# Mutations at the interface of an antibody Fv with ribosomal protein bS20

The binder, an antibody Fv, covered a largely helical surface of the bacterial small ribosomal subunit protein bS20, where alanines and larger hydrophobic residues lie among arginines and lysines. All structures and binding effects described here were predicted by computation, and none was measured.

Target sequence: MANTKSAAKRSRQSTIRHGRNSSILSALKNGQKKFRAAIAAGKLDEAKAEYVNVTSALDKAAKRGVIHQNSADRKKSVFNRALQPTKA

Starting Fv: VH: EVQLVQSGAEVKKPGSSVKVSCKASGGSFGNAPYSWVRQAPGQGLEWMGVIYRVVEFINYAQKFQGRVTITADESTSTAYMELSSLRSEDTAVYYCARQGFGRGGFDSWGQGTLVTVSS VL: NFMLTQPHSVSESPGKTVTISCTRSSGSSDSNLVQWYQQRPGSAPTTVIYEDDKRPSGVPDRFSGSIDSSSNSASLTISGLKTEDEADYYCQSLDTDTVIYVFGGGTKLTVL

Predicted starting complex, target first:
């Protein structure tokens, strides 16, 4: 019983948020794609520039509730670590 | 310098799958891209795909899309390549290679793993 | 994506100089840096040039790399050829727009 009511609530909330959140998720996905491609290609200066854009997009998405703040913080930390020189 | 040690040779039947491992030592495993490159007998090097674990990036060559799966386990510093629906033309030496030179250059290669696909 | 084209084979005498070409197709530029790998029979490739013209530690200075922007090509030059240089040589580059790694077809160097 509680599972059925909770599932119905989550379904309604998901439907409402999907229509509003789609453009935010798309922008975030595009920004992360640019960063990941730049860092994988070894374009460090470009990757640093895209990191600024990606962190802004992650913060915006978290503020809007599109993603959890903890997820945004984890991604920012992981992406920043990829920019740091590897210690030999 | 990072050292890459791959799993041993395998003999497989057509239609089966193979999973090759590549264990890295010396250096940060997850903070570098790892590629899989194969070489059929008498043929050139053929890039299959790349994983950059730290930034959650994976990409595959079009030819292998749908048949290849590249994964990594950071706790064991090991990358994996699984190729499914094997056929005789998949007989090759499979190499892992680490991108340590910043603009797409491989600085370390595994010793290679021979996979033979025969009836 | 772009392609890398190499001659199938080249040969030259010991002590001489050989140049192996690697021509980039349309859709690539000098920002697609070129690596060169040596592969002796039965062995894994090893890097002899990275980022167009840089040598890894331990690679002799008789190996050099260069770029000709007007022909959109790279070259590996090996001077003072030794019989131990007999190997297959591959150029490689990264398509930075798609993150696809591209190899040339390879060049068999014979030292006669």

Binder residues are marked HC (heavy chain) or LC (light chain), and numbering is sequential along each chain. Initially, HC CDR2 lay against target Arg36, Ile39 and Ala40 and reached a second stretch from Lys75 to Ala82. LC CDR3 covered target Ala40, Ala41 and Lys43. Each mutant was compared with its parent, the best design up to that point.

## HC CDR1, CDR2 and neighboring loops

Predicted binding was improved by mutating HC Pro33 to Leu. The proline had made no stable contact, whereas the leucine packed against target Ala40, whose small side chain plausibly left room for a longer hydrophobic partner. The pose also shifted: HC Phe101 gained target Ala82 and Leu83, and LC Leu94 gained Ala40. In exchange, HC Val55 left target Ile39, HC Phe57 left Ala40, and HC Glu56 lost its salt bridge to Arg36. This mutant became the parent.

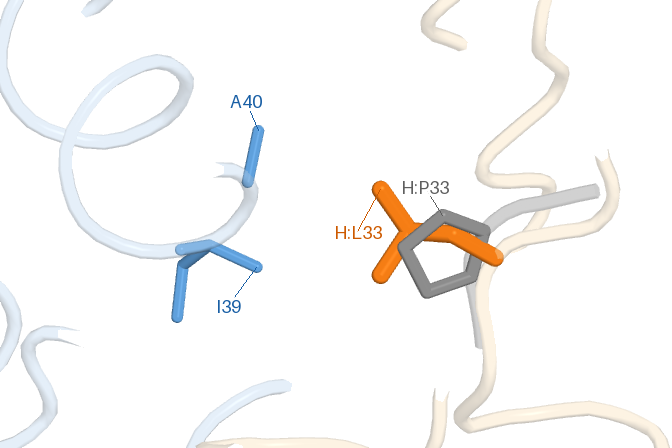
HC Pro33 to Leu, with the old side chain in gray, the new one in orange, and target Ile39 and Ala40 in blue. Dashes in these pictures mark polar contacts in a single prediction; the description keeps to bonds found in a majority of the models.

HC Asn31 to His with HC Gln99 to Phe ranked far lower. In the parent, these amides hydrogen-bonded to the target backbone, the asparagine at Ala82 and Gln84 and the glutamine at Ala40. The mutant could not be placed reliably. A phenyl ring cannot replace a hydrogen-bonding amide, but either mutation could have been responsible.

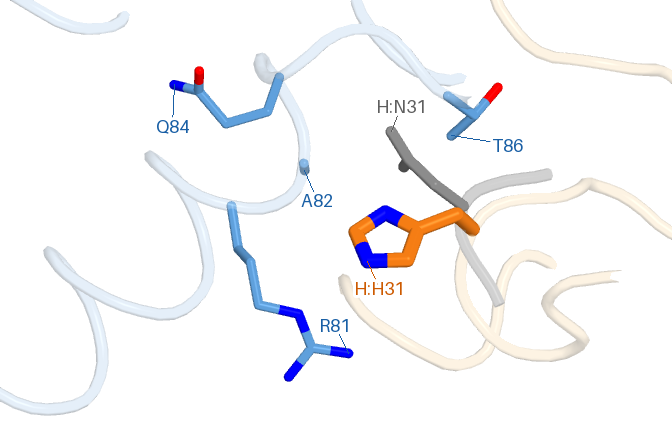
HC Asn31 to His, with target Arg81, Ala82, Gln84 and Thr86.

Combining HC Val54 to Leu with LC Asn32 to Asp reduced predicted binding. The valine had rested on target Ala82, and the asparagine had grazed target Lys43. The mutant's pose was uncertain, so contacts did not explain the loss.

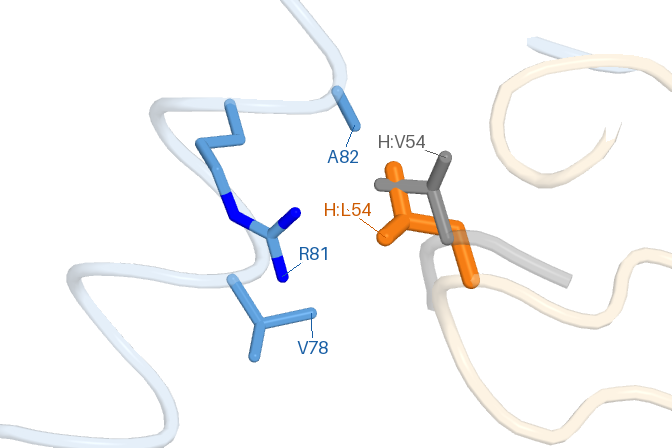
HC Val54 to Leu, with target Val78, Arg81 and Ala82.

The calculation strongly disfavored HC Phe57 to Arg. The ring had lain against target Arg36, and no dependable pose emerged without it. Aromatic rings pack well along arginine side chains, so losing that surface was a likely cost, perhaps compounded by repulsion between like charges.

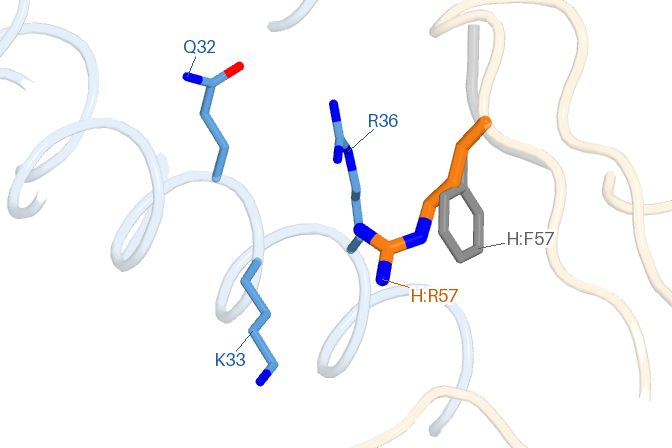
HC Phe57 to Arg, laid onto the parent's pose, with target Gln32, Lys33 and Arg36.

## The HC loops and the target's C-terminal stretch

Predicted binding was essentially unchanged by HC Val54 to Glu, HC Phe101 to Ser and LC Leu33 to Val together. HC Glu54 exchanged packing on target Ala82 for a salt bridge with Arg81. HC Ser101 gave up the ring's contacts with target Ile39, Leu44, Ala82 and Leu83, but hydrogen-bonded to the Ala82 backbone and, through its own backbone, to Thr86. LC Val33 packed against target Lys43, which the leucine had only brushed, and HC Asn31 gained a bond to the target backbone at Arg81. New polar contacts may have offset the lost packing. The parent was retained.

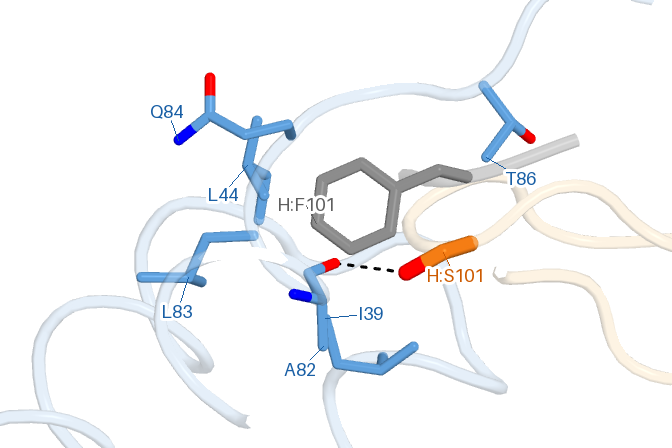
HC Phe101 to Ser, with target Ile39, Leu44, Ala82, Leu83 and Thr86.

A mutant carrying HC Ser28 to Asp and HC Phe57 to Gln ranked far lower. The original residues had contacted target Thr86 and Arg36, respectively, and the new ones could not be located with confidence. Since glutamine is neutral, ring loss offered a common explanation for both HC Phe57 mutants, although the aspartate may have contributed here.

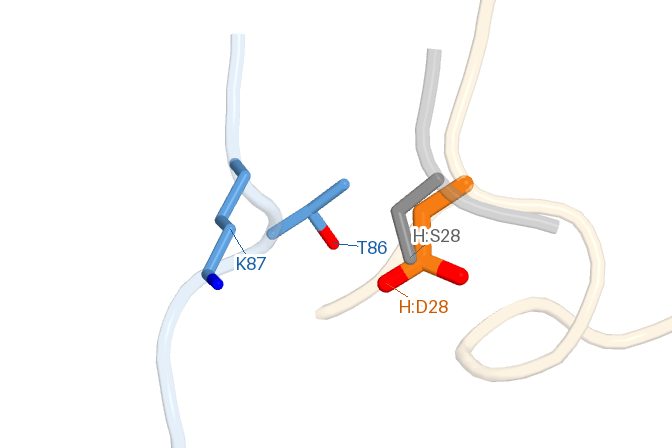
HC Ser28 to Asp, with target Thr86 and Lys87.

HC Tyr52 to Phe, HC Glu56 to Gln and HC Arg103 to Gly together greatly reduced predicted binding. The tyrosine had packed against target Ile39, the arginine had skimmed Ile39 and Gly42, and the glutamate had lacked a regular partner. No reliable complex was obtained. The missing hydroxyl, altered charges and a more flexible HC CDR3 were all possible causes.

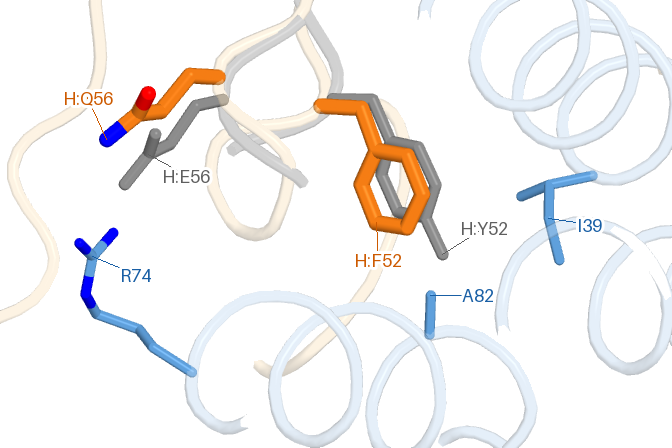
HC Tyr52 to Phe and HC Glu56 to Gln, with target Ile39, Arg74 and Ala82.

Pairing HC Glu56 to Met with HC Gly104 to Asp was strongly disfavored by the calculation, and the pose became uncertain. Only the glycine had touched the target, lightly, at Ala41 and Gly42. A charged side chain there might have crowded the interface or strained the loop, but that mutation was not tested alone.

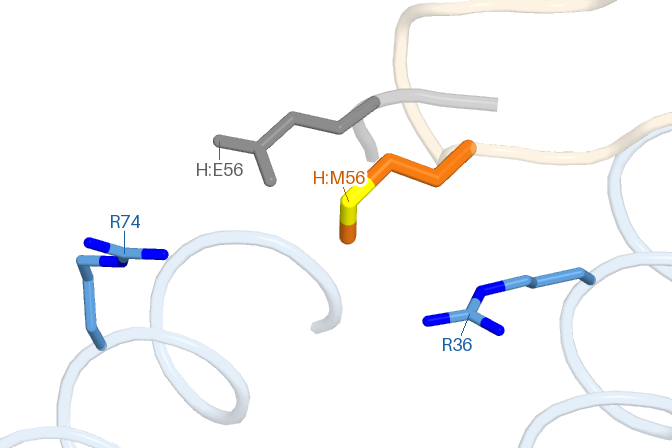
HC Glu56 to Met, with target Arg36 and Arg74.

With HC Tyr52 to Leu, HC Phe101 to Leu and LC Asn32 to Ser, the Fv ranked lower. HC Leu52 only grazed target Ile39, where the tyrosine had packed. HC Leu101 kept target Ala82 but lost Ile39, Leu44 and Leu83, while LC Ser32 lost a marginal contact with target Lys43. The leucines apparently covered less hydrophobic surface than the rings, with no polar bonds in compensation.

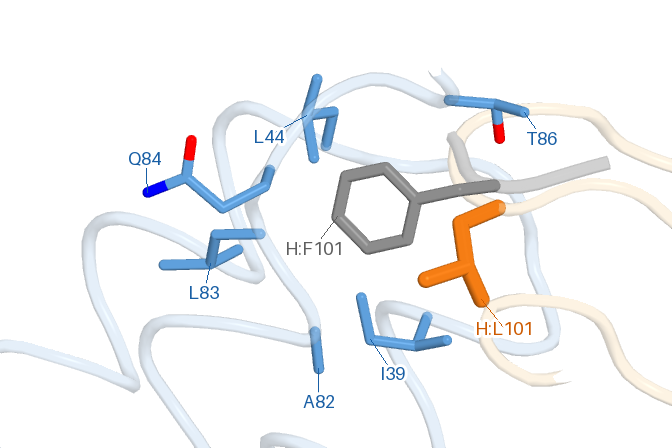
HC Phe101 to Leu, with target Ile39, Leu44, Ala82 and Leu83.

HC Asn31 to Ile left predicted binding about the same and was not carried forward. Hydrogen bonds to the target backbone at Ala82 and Gln84 gave way to glancing contacts with those residues, Arg81 and Thr86. The bonds therefore seemed dispensable in this parent.

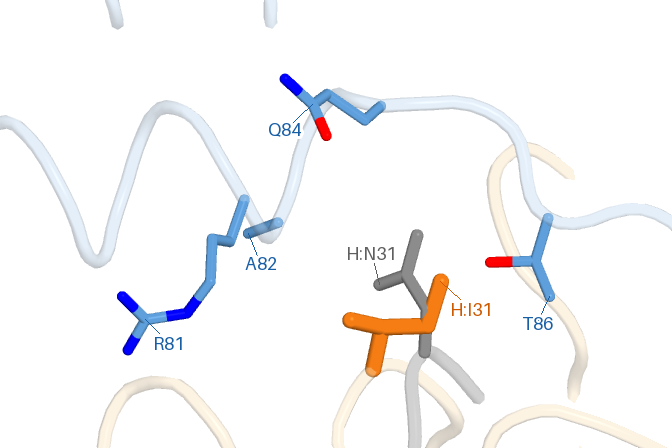
HC Asn31 to Ile, with target Arg81, Ala82, Gln84 and Thr86.

The combination of HC Tyr52 to Asn, HC Val54 to Leu and LC Val99 to Ile ranked far lower. The parent residues had packed against target Ile39, Ala82 and Ala37, respectively, while the mutant had no well-defined placement. Replacement of HC Tyr52 had again accompanied a loss, which made it a suspect without isolating it.

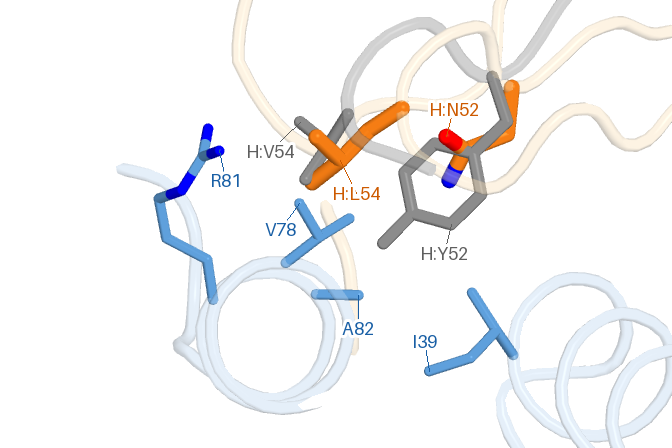
HC Val54 to Leu and HC Tyr52 to Asn, with target Ile39, Val78, Arg81 and Ala82.

Mutating HC Arg98 to Gln reduced predicted binding and left the pose unresolved. The arginine had made no persistent target contact, so the effect was probably indirect, perhaps through support of the base of HC CDR3.

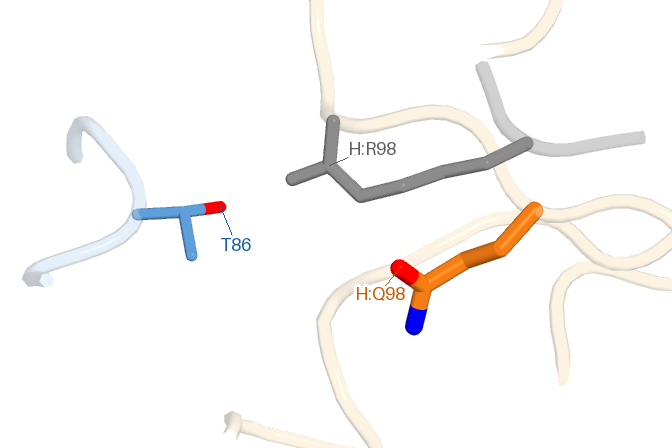
HC Arg98 to Gln, with target Thr86.

HC Ser28 to Arg ranked about level with the parent, which was retained. The serine had packed against target Thr86, whereas the arginine found no lasting partner, suggesting that this contact contributed little.

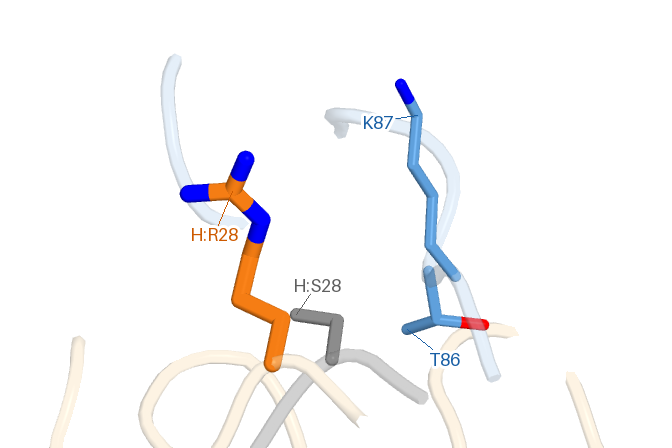
HC Ser28 to Arg, with target Thr86 and Lys87.

## LC CDR3 and the adjoining loops

LC Pro56 to Ala with LC Val99 to Ile greatly improved predicted binding. LC Ile99 kept the valine's contact with target Ala37 and also reached Arg36, while LC position 56 had no stable contact before or after. Elsewhere, LC Leu33 settled against target Lys43, and HC Phe101 lost target Ala82. Isoleucine's extra carbon plausibly extended the packing, although an indirect effect of the alanine could not be excluded. Both mutations entered the parent.

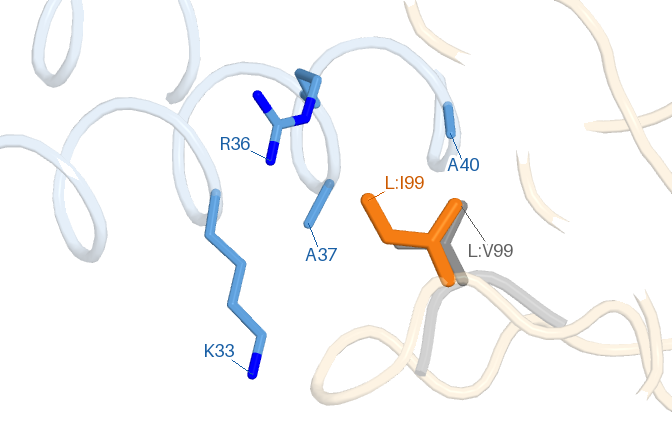
LC Val99 to Ile, with target Lys33, Arg36, Ala37 and Ala40.

LC Leu94 to Met was strongly disfavored by the calculation. The leucine had covered target Ala40 and Ala41, and the mutant gave no trustworthy pose. Both side chains are hydrophobic, so leucine's branched shape probably suited this shallow surface better than a flexible, unbranched chain.

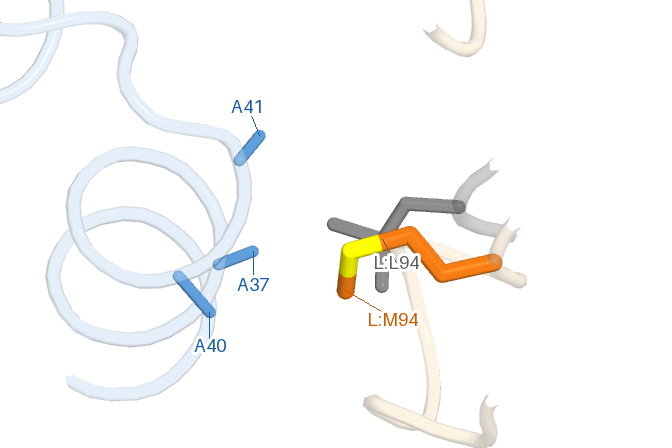
LC Leu94 to Met, with target Ala37, Ala40 and Ala41.

HC Asn31 to Arg, HC Tyr52 to Asn and HC Arg103 to Lys together ranked far lower. HC Arg31 bonded to the target backbone at Arg81 and Gln84 but lacked the asparagine's packing on Ala82 and Thr86. HC Asn52 scarcely reached target Ile39, and HC position 103 remained marginal. HC Val55 also lost target Arg36 and Val78, and HC Phe101 lost Gln84. The loss may have reflected this generally looser packing, which could not be assigned to one mutation.

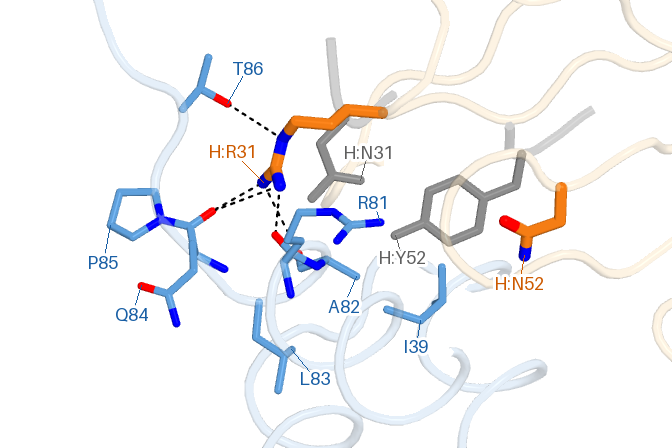
HC Asn31 to Arg and HC Tyr52 to Asn, with target Ile39 and Arg81 through Thr86.

With HC Val54 to Leu, LC Leu33 to Asn and LC Thr96 to Met, predicted binding was improved. HC Leu54 kept the valine's contacts with target Arg81 and Ala82. LC Asn33 traded packing on target Lys43 for a hydrogen bond to the Ala41 backbone, and LC Met96 packed against target Ala37 and Ala41, which the shorter threonine had only brushed. The new LC contacts offered the likeliest explanation, though neither was isolated. All three mutations were kept, showing that HC Leu54 could be accommodated despite its presence in earlier, lower-ranked mutants.

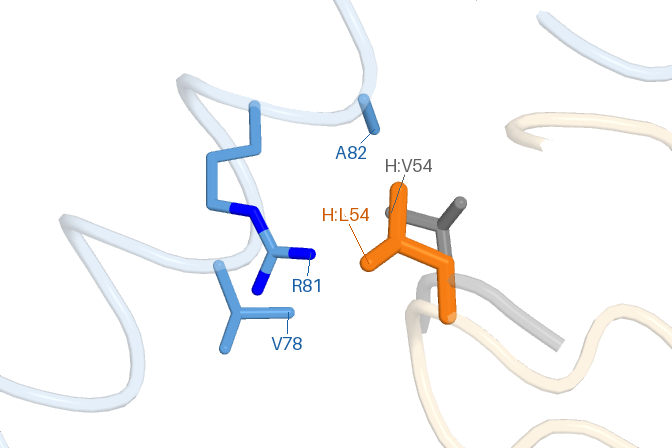
HC Val54 to Leu, with target Val78, Arg81 and Ala82.

## The interface as a whole

This last mutant was the best design and ranked far higher than the starting Fv. It carried HC Pro33 to Leu, HC Val54 to Leu, LC Leu33 to Asn, LC Pro56 to Ala, LC Thr96 to Met and LC Val99 to Ile, and its interface was predicted with confidence.

Final Fv: VH: EVQLVQSGAEVKKPGSSVKVSCKASGGSFGNALYSWVRQAPGQGLEWMGVIYRLVEFINYAQKFQGRVTITADESTSTAYMELSSLRSEDTAVYYCARQGFGRGGFDSWGQGTLVTVSS VL: NFMLTQPHSVSESPGKTVTISCTRSSGSSDSNNVQWYQQRPGSAPTTVIYEDDKRASGVPDRFSGSIDSSSNSASLTISGLKTEDEADYYCQSLDMDTIIYVFGGGTKLTVL

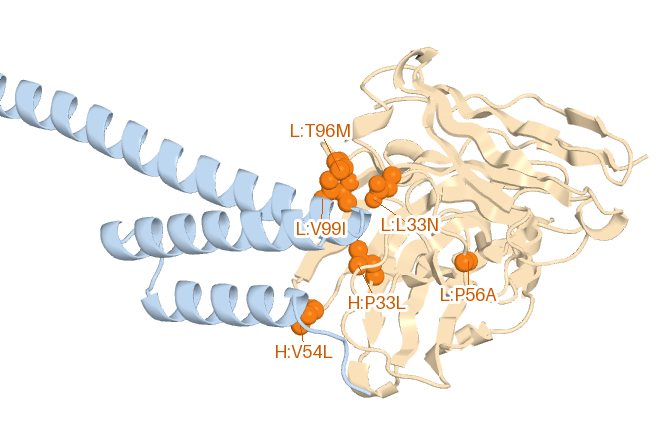
The final complex, with the target in pale blue, the binder in pale orange and side chains that differ from the start as orange spheres.

The predictions favored aliphatic side chains over target Ala37, Ala40 and Ala41. Single mutations supported leucine at HC 33 and LC 94, while LC Met96 and LC Ile99 were favored within combinations. Around them, HC Gln99 and LC Asn33 supplied amides that bonded to the target backbone. Aromatic rings appeared preferred at HC Phe57, against target Arg36, and less certainly at HC Tyr52, against target Ile39.

The target's C-terminal stretch, covered by HC Asn31, Leu54, Val55 and Phe101, seemed more permissive, accepting polar replacements that formed new bonds. The predictions argued against arginine at HC 57, methionine at LC 94 and glutamine at HC 98, and they disfavored every combination that replaced HC Tyr52, Glu56, Gln99, Arg103 or Gly104, though those positions were never tested singly.